# Editing a minibinder against an archaeal DUF5611 protein

The target is a DUF5611 domain-containing protein from Archaea, and the sequence shown may be just one domain of it. The binding site combines strands, including one near the N-terminus, with loops and helical surfaces, and it mixes hydrophobic, polar and charged side chains.

Target sequence: MRNYEVKRGHGKTLEKGGLRKRLAEVFDGVSDKGDWHVASYGALQQVTVRMVSKTEIELDSQLDTTASLEVATDTHKRFNKFLEIVTGFTAKQRNTRAKAKAKAEAKAAAAQENGD

Starting binder, 70 residues long: QESFFEFFFERPEEFDDDDIEVMIRFAWRMSRLIENQGISAEEAFRILLERLSGKQKEKAERLYREFQRQ

Predicted starting complex, target first:
């Protein structure tokens, strides 16, 4: 289970069935379970996703470990494509933002200790 | 409840294009060892970690520690 940040202003594309529509465009067999949208693809026996807010989605995945490496690799690429479509960030942008946040937090903590 | 492969799979931003295939293979093999041979995740990790070197080994160790915390 993991949460992903949605780019400011992008969350409106996910409202009123938008998230479900994106799930259906990228994966197979889309259905609903309460607030969650459920799908499958390749090595993903099940992926479930819901909109937490305009800036946050929550996702759980269930993988088939008997799938070949080739199928697992293809599935991961498609999963990353889905995250790009729904968050508005590429994997590289998400990594860069996480690194920048960690550096800013470390700098703020250091400044607090030194009284600067 | 969550397997290491699922944990890894949900974090594509942790890996560069240069090492993603090696790391997918590592996580996939861990799950197969655990499920097919009934060994602990810790033992599977020790066996497979020896096949990695350098920065990939460090990344695997970091991700496994994060996995153990949940």
């Amino acid at each position: 289970m993991r949460n992903y940040e949605v780019k400011r202003g992008h969350g409106k594309t996910l409202e009123k069935g938008g998230l479900r529509k994106r799930l259906a465009e990228v994966f197979d067999g889309v259905s609903d379970k309460g607030d969650w949208h459920v799908a499958s693809y390749g090595a993903l026996q099940q992926v479930t996703v819901r909109m937490v807010s305009k800036t946050e989605i929550e996702l759980d995945s269930q993988l088939d470990t008997t799938a070949s490496l080739e199928v697992a690799t293809d599935t991961h690429k498609r999963f990353n494509k889905f995250l790009e479509i729904v968050t508005g960030f590429t994997a590289k942008q998400r990594n860069t933002r996480a690194k920048a946040k960690a550096k800013a937090e470390a700098k703020a903590a250091a400044a607090q200790e030194n009284g600067d | 409840q969550e397997s290491f492969f699922e944990f890894f799979f949900e974090r594509p931003e942790e890996f560069d294009d240069d090492d993603i295939e090696v790391m997918i293979r590592f996580a996939w093999r861990m799950s197969r060892l655990i499920e097919n041979q009934g060994i602990s995740a810790e033992e599977a990790f020790r066996i497979l970690l020896e096949r990695l070197s350098g920065k990939q080994k460090e990344k695997a160790e970091r991700l496994y520690r994060e996995f153990q915390r949940q």

The structures here are computed, so every effect on binding is a prediction rather than a measurement. Each step makes one edit to the baseline, the best binder so far, and is judged against it.

## 1. E2L

Binder E2, in the opening loop, hydrogen bonds to the backbone of target M1. What does E2L do?

Predicted stability is about the same, and the baseline stays. Leucine finds no lasting partner, and binder E10 loses a hydrogen bond to target S61. The bond made by E2 appears dispensable.

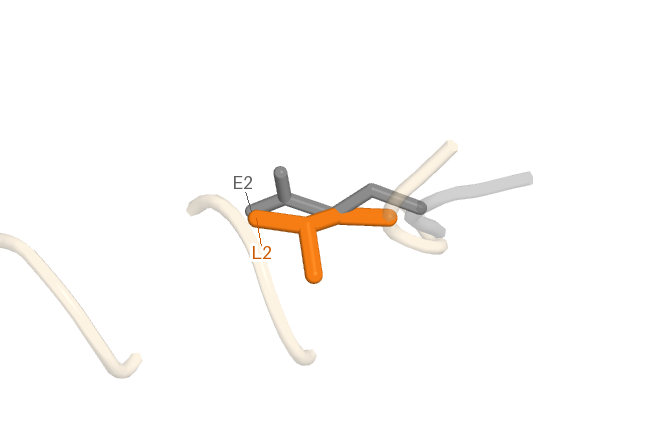
E2L is shown with the old binder laid onto the new pose, old side chain gray and new orange; target residues, blue in other close-ups, are too distant to draw. These views use one predicted model apiece and draw its polar contacts as dashes; the text goes by what most predictions agree on, which may be fewer bonds.

## 2. E10R

In binder helix 1, the E10 side chain hydrogen bonds to target M1 and S61 near the acidic D60, while its backbone bonds to R2 and Y4. How does the charge reversal E10R fare?

It has little predicted effect and is not kept. Arginine retains the bonds to target R2, Y4 and S61 but not M1, and binder I24 gains contact with target A72. Any relief of repulsion from D60 may be offset by the lost contacts.

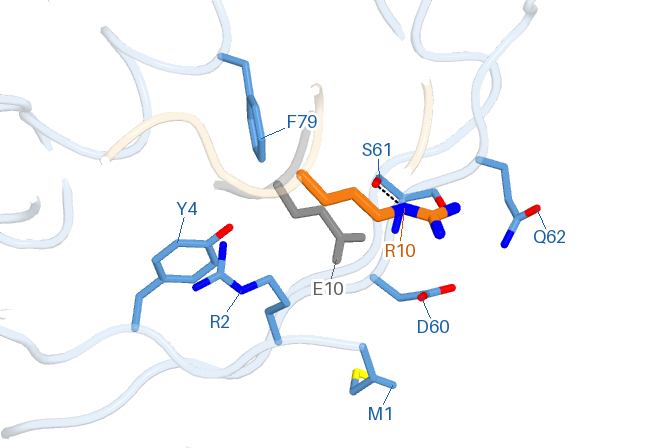
E10R is shown among target M1, R2, Y4, D60 and S61.

## 3. E13D

Binder loop residue E13 forms a salt bridge with target R2 and rests against N95, to which its backbone also hydrogen bonds. What follows from shortening it with E13D?

The modeled complex is about as stable as before, so E13 stays. Aspartate trades those contacts for packing against target A91, and binder P12 leaves target L83. The contacts do not explain why these losses cost so little.

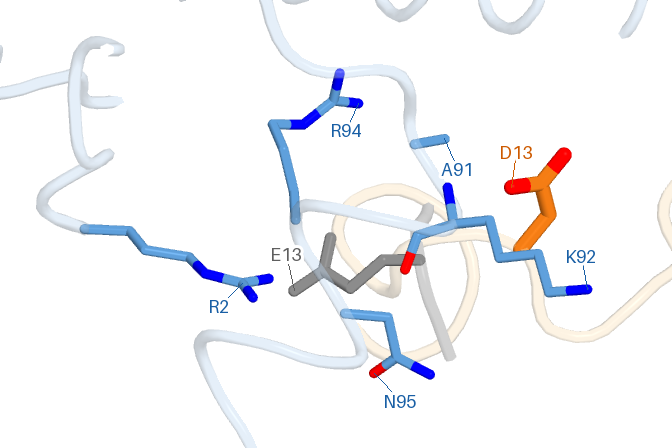
E13D appears with target R2, A91, R94 and N95.

## 4. F9A

F9, in binder helix 1, nestles among target L44, L63, T75, H76 and F79. What happens when F9A trims it to a methyl group?

The edit is predicted to destabilize the complex and is dropped. The variant cannot be placed reliably on the target, so its contacts are unknown. The ring probably fills a largely hydrophobic pocket that alanine is too small to occupy.

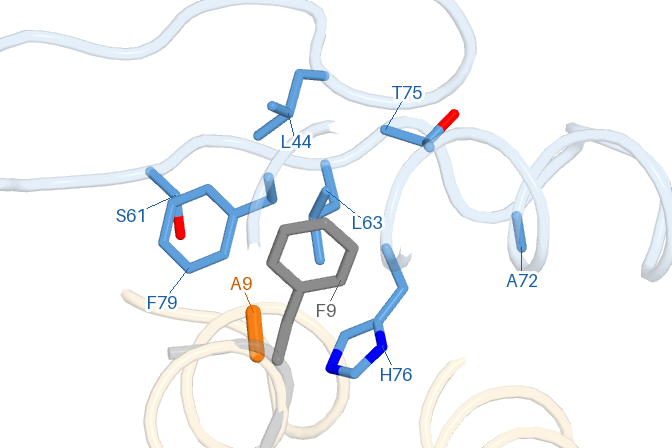
F9A, laid onto the earlier design's pose, is shown with target L44, L63, T75, H76 and F79.

## 5. E10L

Binder E10 bonds to target M1 and S61 through its side chain, and to R2 and Y4 through its backbone. What does the nonpolar edit E10L change?

Predicted stability hardly moves, and the baseline stands. Leucine loses the side-chain hydrogen bonds, keeps the backbone ones and lies against target F79. Together with step 2, this suggests that the backbone bonds matter more than the charge.

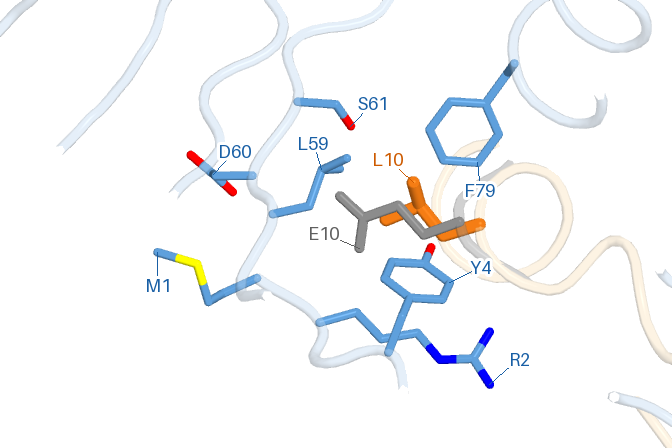
E10L is shown with target M1, R2, Y4, S61 and F79.

## 6. E14D

Binder loop residue E14 only grazes target N95. How does the complex respond to E14D?

No clear change is predicted, and the edit is left behind. Aspartate also just brushes N95. Binder F8 and P12 gain contact with target H76 and N80 respectively, while binder E13 loses its backbone bond to N95. Position 14 seems peripheral.

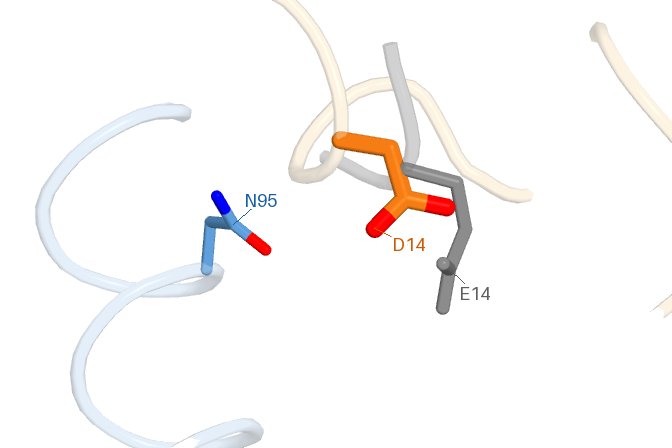
E14D appears beside target N95.

## 7. E13Y

Binder E13 pairs with target R2 and contacts N95. What comes of placing an aromatic ring there with E13Y?

The prediction is about level with the baseline, which is retained. Tyrosine leans on target R94 instead, and binder P12 loses contact with target L83. Packing a ring against arginine may make up for the missing salt bridge.

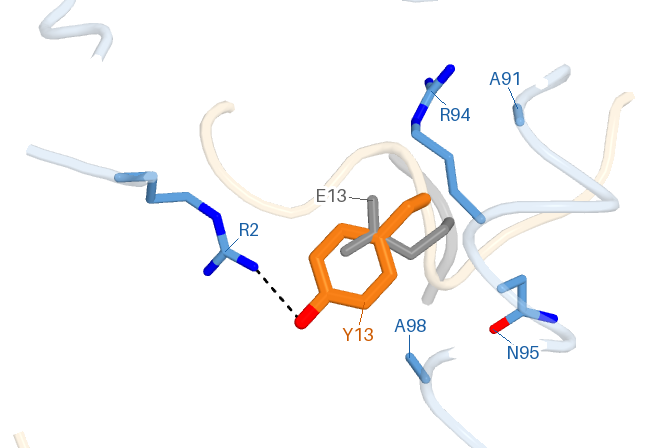
E13Y is shown with target R2, A91, R94 and N95.

## 8. R25Q

R25, in binder helix 2, lies against target L69. Does removing its charge with R25Q matter?

Not appreciably for predicted stability, so R25 remains. Glutamine still meets L69, while binder P12 picks up target N80 and binder E13 picks up target A91. The L69 contact likely relies on side-chain carbons rather than charge.

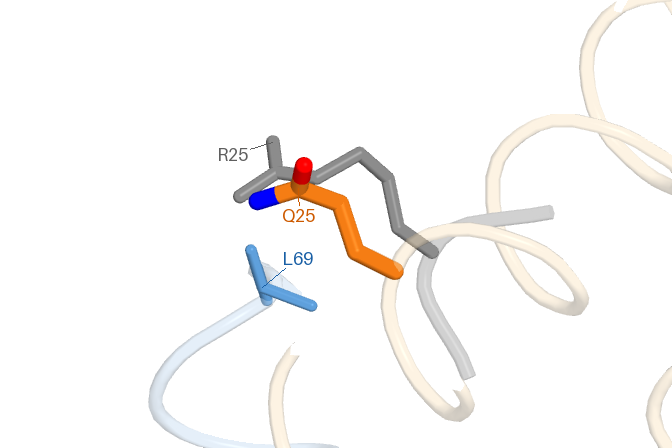
R25Q appears next to target L69.

## 9. P12A

Binder loop residue P12 sits against target F79 and L83. What is the effect of P12A?

The edit is roughly neutral in the model and is not adopted. Alanine touches target H76 instead. Binder E13 gains target A91 but loses its bond to N95, and binder R11 moves away from the like-charged target R2. The loop may be settling into a comparable arrangement.

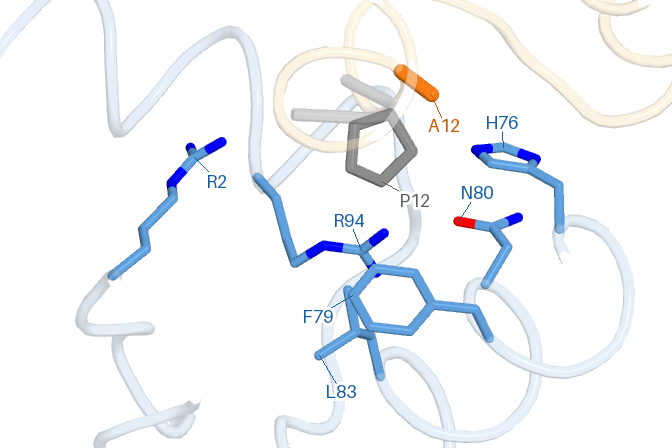
P12A is shown with target H76, F79, N80 and L83.

## 10. E2D

Binder E2 reaches the backbone of target M1. How does E2D, with the same charge on a shorter side chain, compare?

Computed stability is much the same, and the baseline holds. Aspartate loses the M1 bond and sits near the acidic target D60, while binder P12 gains target N80. As in step 1, position 2 seems to contribute little.

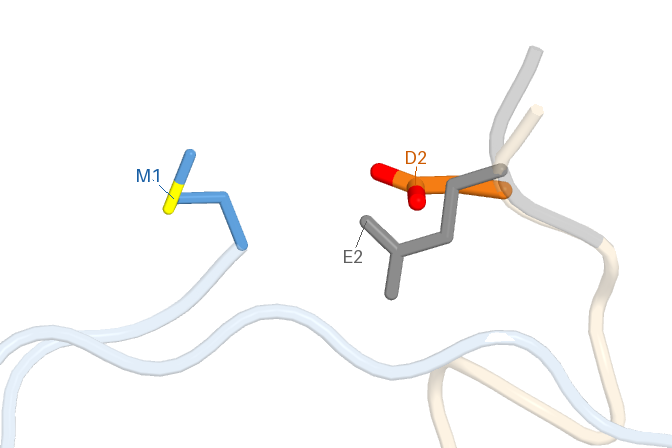
E2D appears with target M1.

## 11. E6T

E6, in binder helix 1, lies against target L63 and hydrogen bonds to its backbone. What does E6T do?

It is predicted to stabilize the complex, and this design becomes the baseline. Threonine keeps the L63 packing without the hydrogen bond, and binder P12 gains target N80. That contact also arose in neutral steps, so it is unlikely to be the whole explanation. A small, uncharged side chain may be easier than glutamate to shield from water beside a leucine.

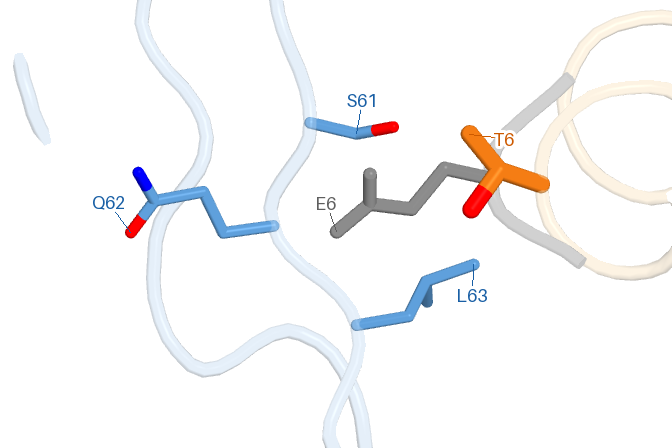
E6T is shown with target S61, Q62 and L63.

## 12. R11Y

Binder loop residue R11 rests against target R2, bringing positive charges close together. What results from R11Y?

Destabilization of the complex is predicted, so R11 stays. No dependable bound structure emerges to explain it. Arginines can stack despite their charges, so the original pairing may be useful, or R11 may support the loop's shape.

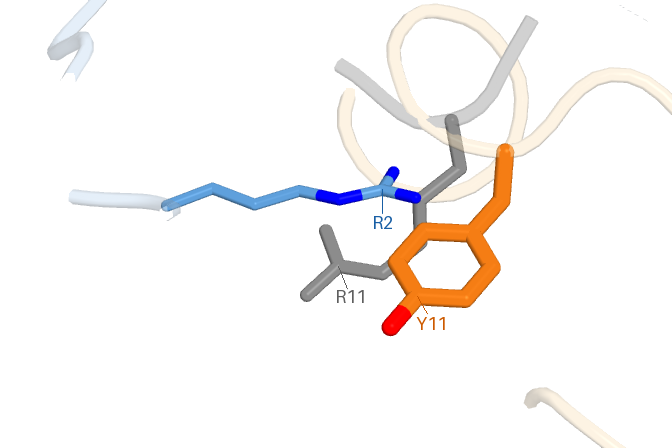
R11Y appears with target R2.

## 13. E13D

In the baseline carrying E6T, binder E13 forms a salt bridge with target R2, lies along A91, R94 and N95, and bonds to N95 through its backbone. How does E13D fare in this setting?

Here it is predicted to destabilize the complex and is discarded. The variant's placement is too uncertain to read contacts from. Aspartate may fall short of R2, but the same edit is neutral in step 3, so its cost apparently depends on the rest of the binder.

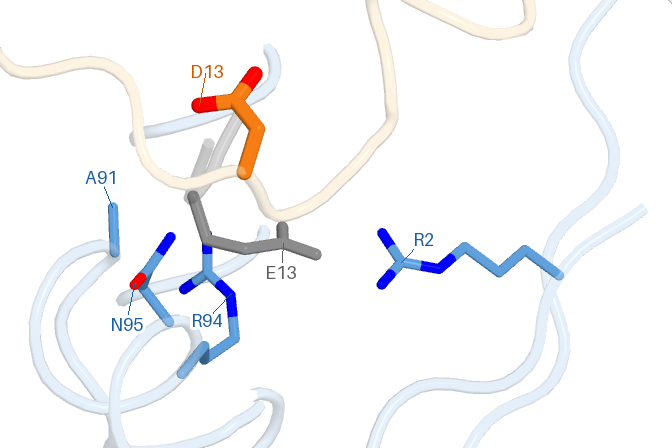
E13D, laid onto the earlier design's pose, is shown with target R2, A91, R94 and N95.

## 14. R25L

Binder R25 contacts the hydrophobic target L69. What happens with R25L?

The model shows essentially unchanged stability, and the edit is not carried forward. Leucine touches L69 just as arginine and glutamine do, suggesting that this contact is undemanding about chemistry.

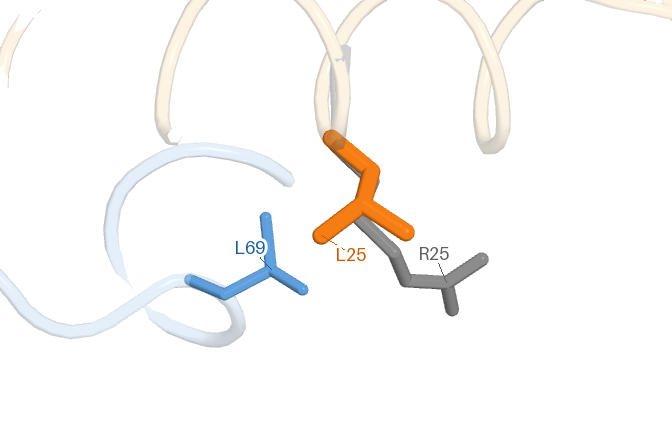
R25L appears beside target L69.

## 15. E13K

Binder E13 pairs with target R2 and lies along A91, R94 and N95. What does reversing its charge with E13K do?

The complex is predicted to be destabilized, and glutamate stays. Lysine keeps the backbone bond to N95 but loses the salt bridge and shifts to target H76. Binder P12 comes away from target F79, N80 and L83. New contacts, a salt bridge from binder E14 to target K99 and packing of binder W28 against target A67, do not make up the difference. Repulsion from target R2 and R94 plausibly displaces the loop.

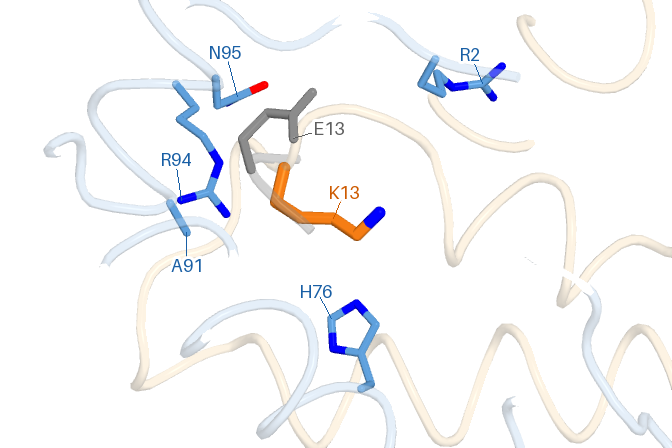
E13K is shown with target R2, H76, R94 and N95.

## 16. E10D

In the current baseline, binder E10 hydrogen bonds to target S61 and, through its backbone, to R2 and Y4. What follows from E10D?

This edit is predicted to destabilize the complex and is set aside. The bonds to R2 and S61 survive, but the one to Y4 goes. Binder R11 also stops packing against target R2, and binder E13 loses its bond to target N95. Since the tolerated arginine and leucine both keep the Y4 bond, aspartate may be disturbing the backbone's position.

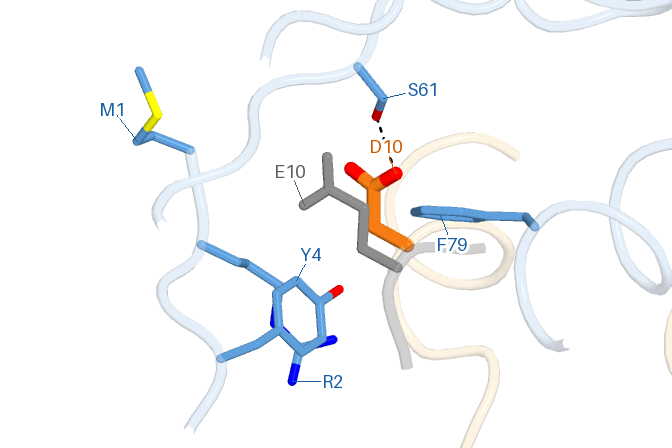
E10D appears with target R2, Y4 and S61.

## 17. F5I

F5, in binder helix 1, presses against target L63. How does swapping its ring for a smaller branched side chain, F5I, turn out?

It is predicted to stabilize the complex greatly, and it joins E6T in the baseline. Isoleucine only skims target L63 and T65, yet binder E10 gains a bond to the backbone of target M1 and packing against M1 and R2. Binder E13 loses its bond to target N95, and binder I24 and W28 lose contact with target T73 and S68 respectively. Less bulk may let helix 1 seat better, though the contacts do not account for so large a gain.

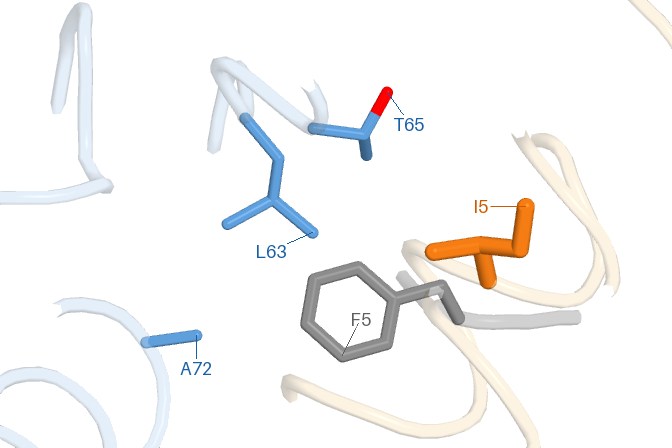
F5I is shown with target L63, T65 and A72.

## 18. F15N

Binder loop residue F15 rests against target H76. What does the polar edit F15N bring?

Stabilization of the complex is predicted, and the edit enters the baseline. Asparagine hydrogen bonds to H76, and the backbone of binder P12 gains a hydrogen bond to target N80. A compact polar partner probably suits this side of the histidine and lets the loop approach the target helix.

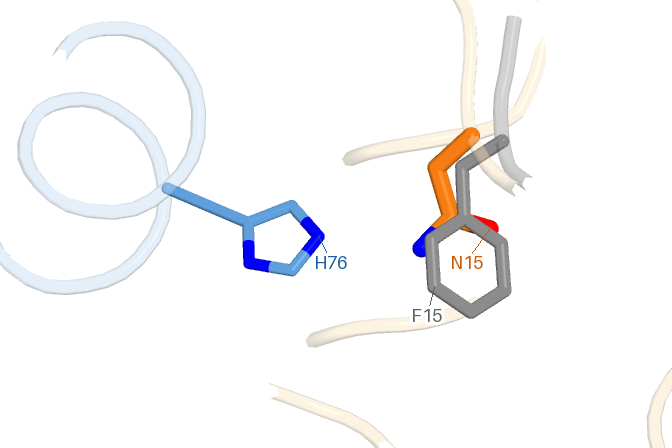
F15N appears beside target H76.

## The resulting design and what the target wants

The best design overall carries F5I/E6T/F15N and is predicted to form a far more stable complex than the starting binder.

Final sequence: QESFITFFFERPEENDDDDIEVMIRFAWRMSRLIENQGISAEEAFRILLERLSGKQKEKAERLYREFQRQ

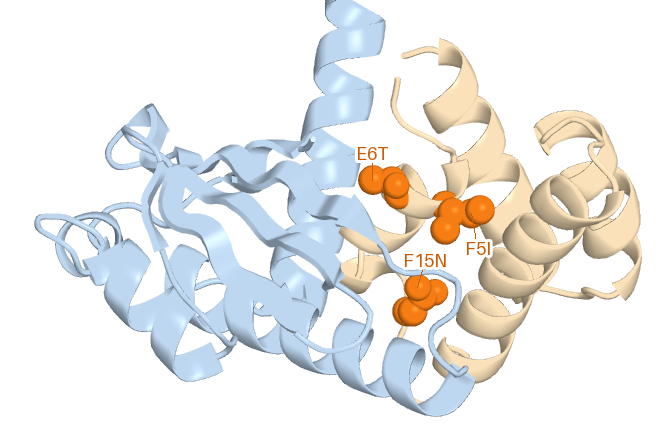
The whole final complex is shown with the target pale blue, the binder pale orange and the side chains changed by F5I/E6T/F15N as orange spheres.

The predictions favor a large hydrophobic anchor at binder position 9, where phenylalanine sits among target L44, L63, T75, H76 and F79. Near target L63, they prefer less bulk and less charge: isoleucine at binder position 5, which gives the largest predicted gain, and threonine at 6. Position 10 appears to need a residue that preserves its backbone bonds to target R2 and Y4, as glutamate, arginine and leucine do.

In the binder's loop, the models favor arginine at 11, glutamate at 13, which ends up in salt bridges with target R2 and R94, and asparagine at 15 to bond with target H76. Binder I20, I24, W28, S31 and R32 extend the interface, mainly over the target stretch from T65 to K77, but their preferences are untested. Positions 2, 12, 14 and 25 tolerate the edits tried.

The predictions argue against alanine at binder position 9, aspartate at 10, tyrosine at 11 and lysine at 13, and also against aspartate at 13 once E6T is present.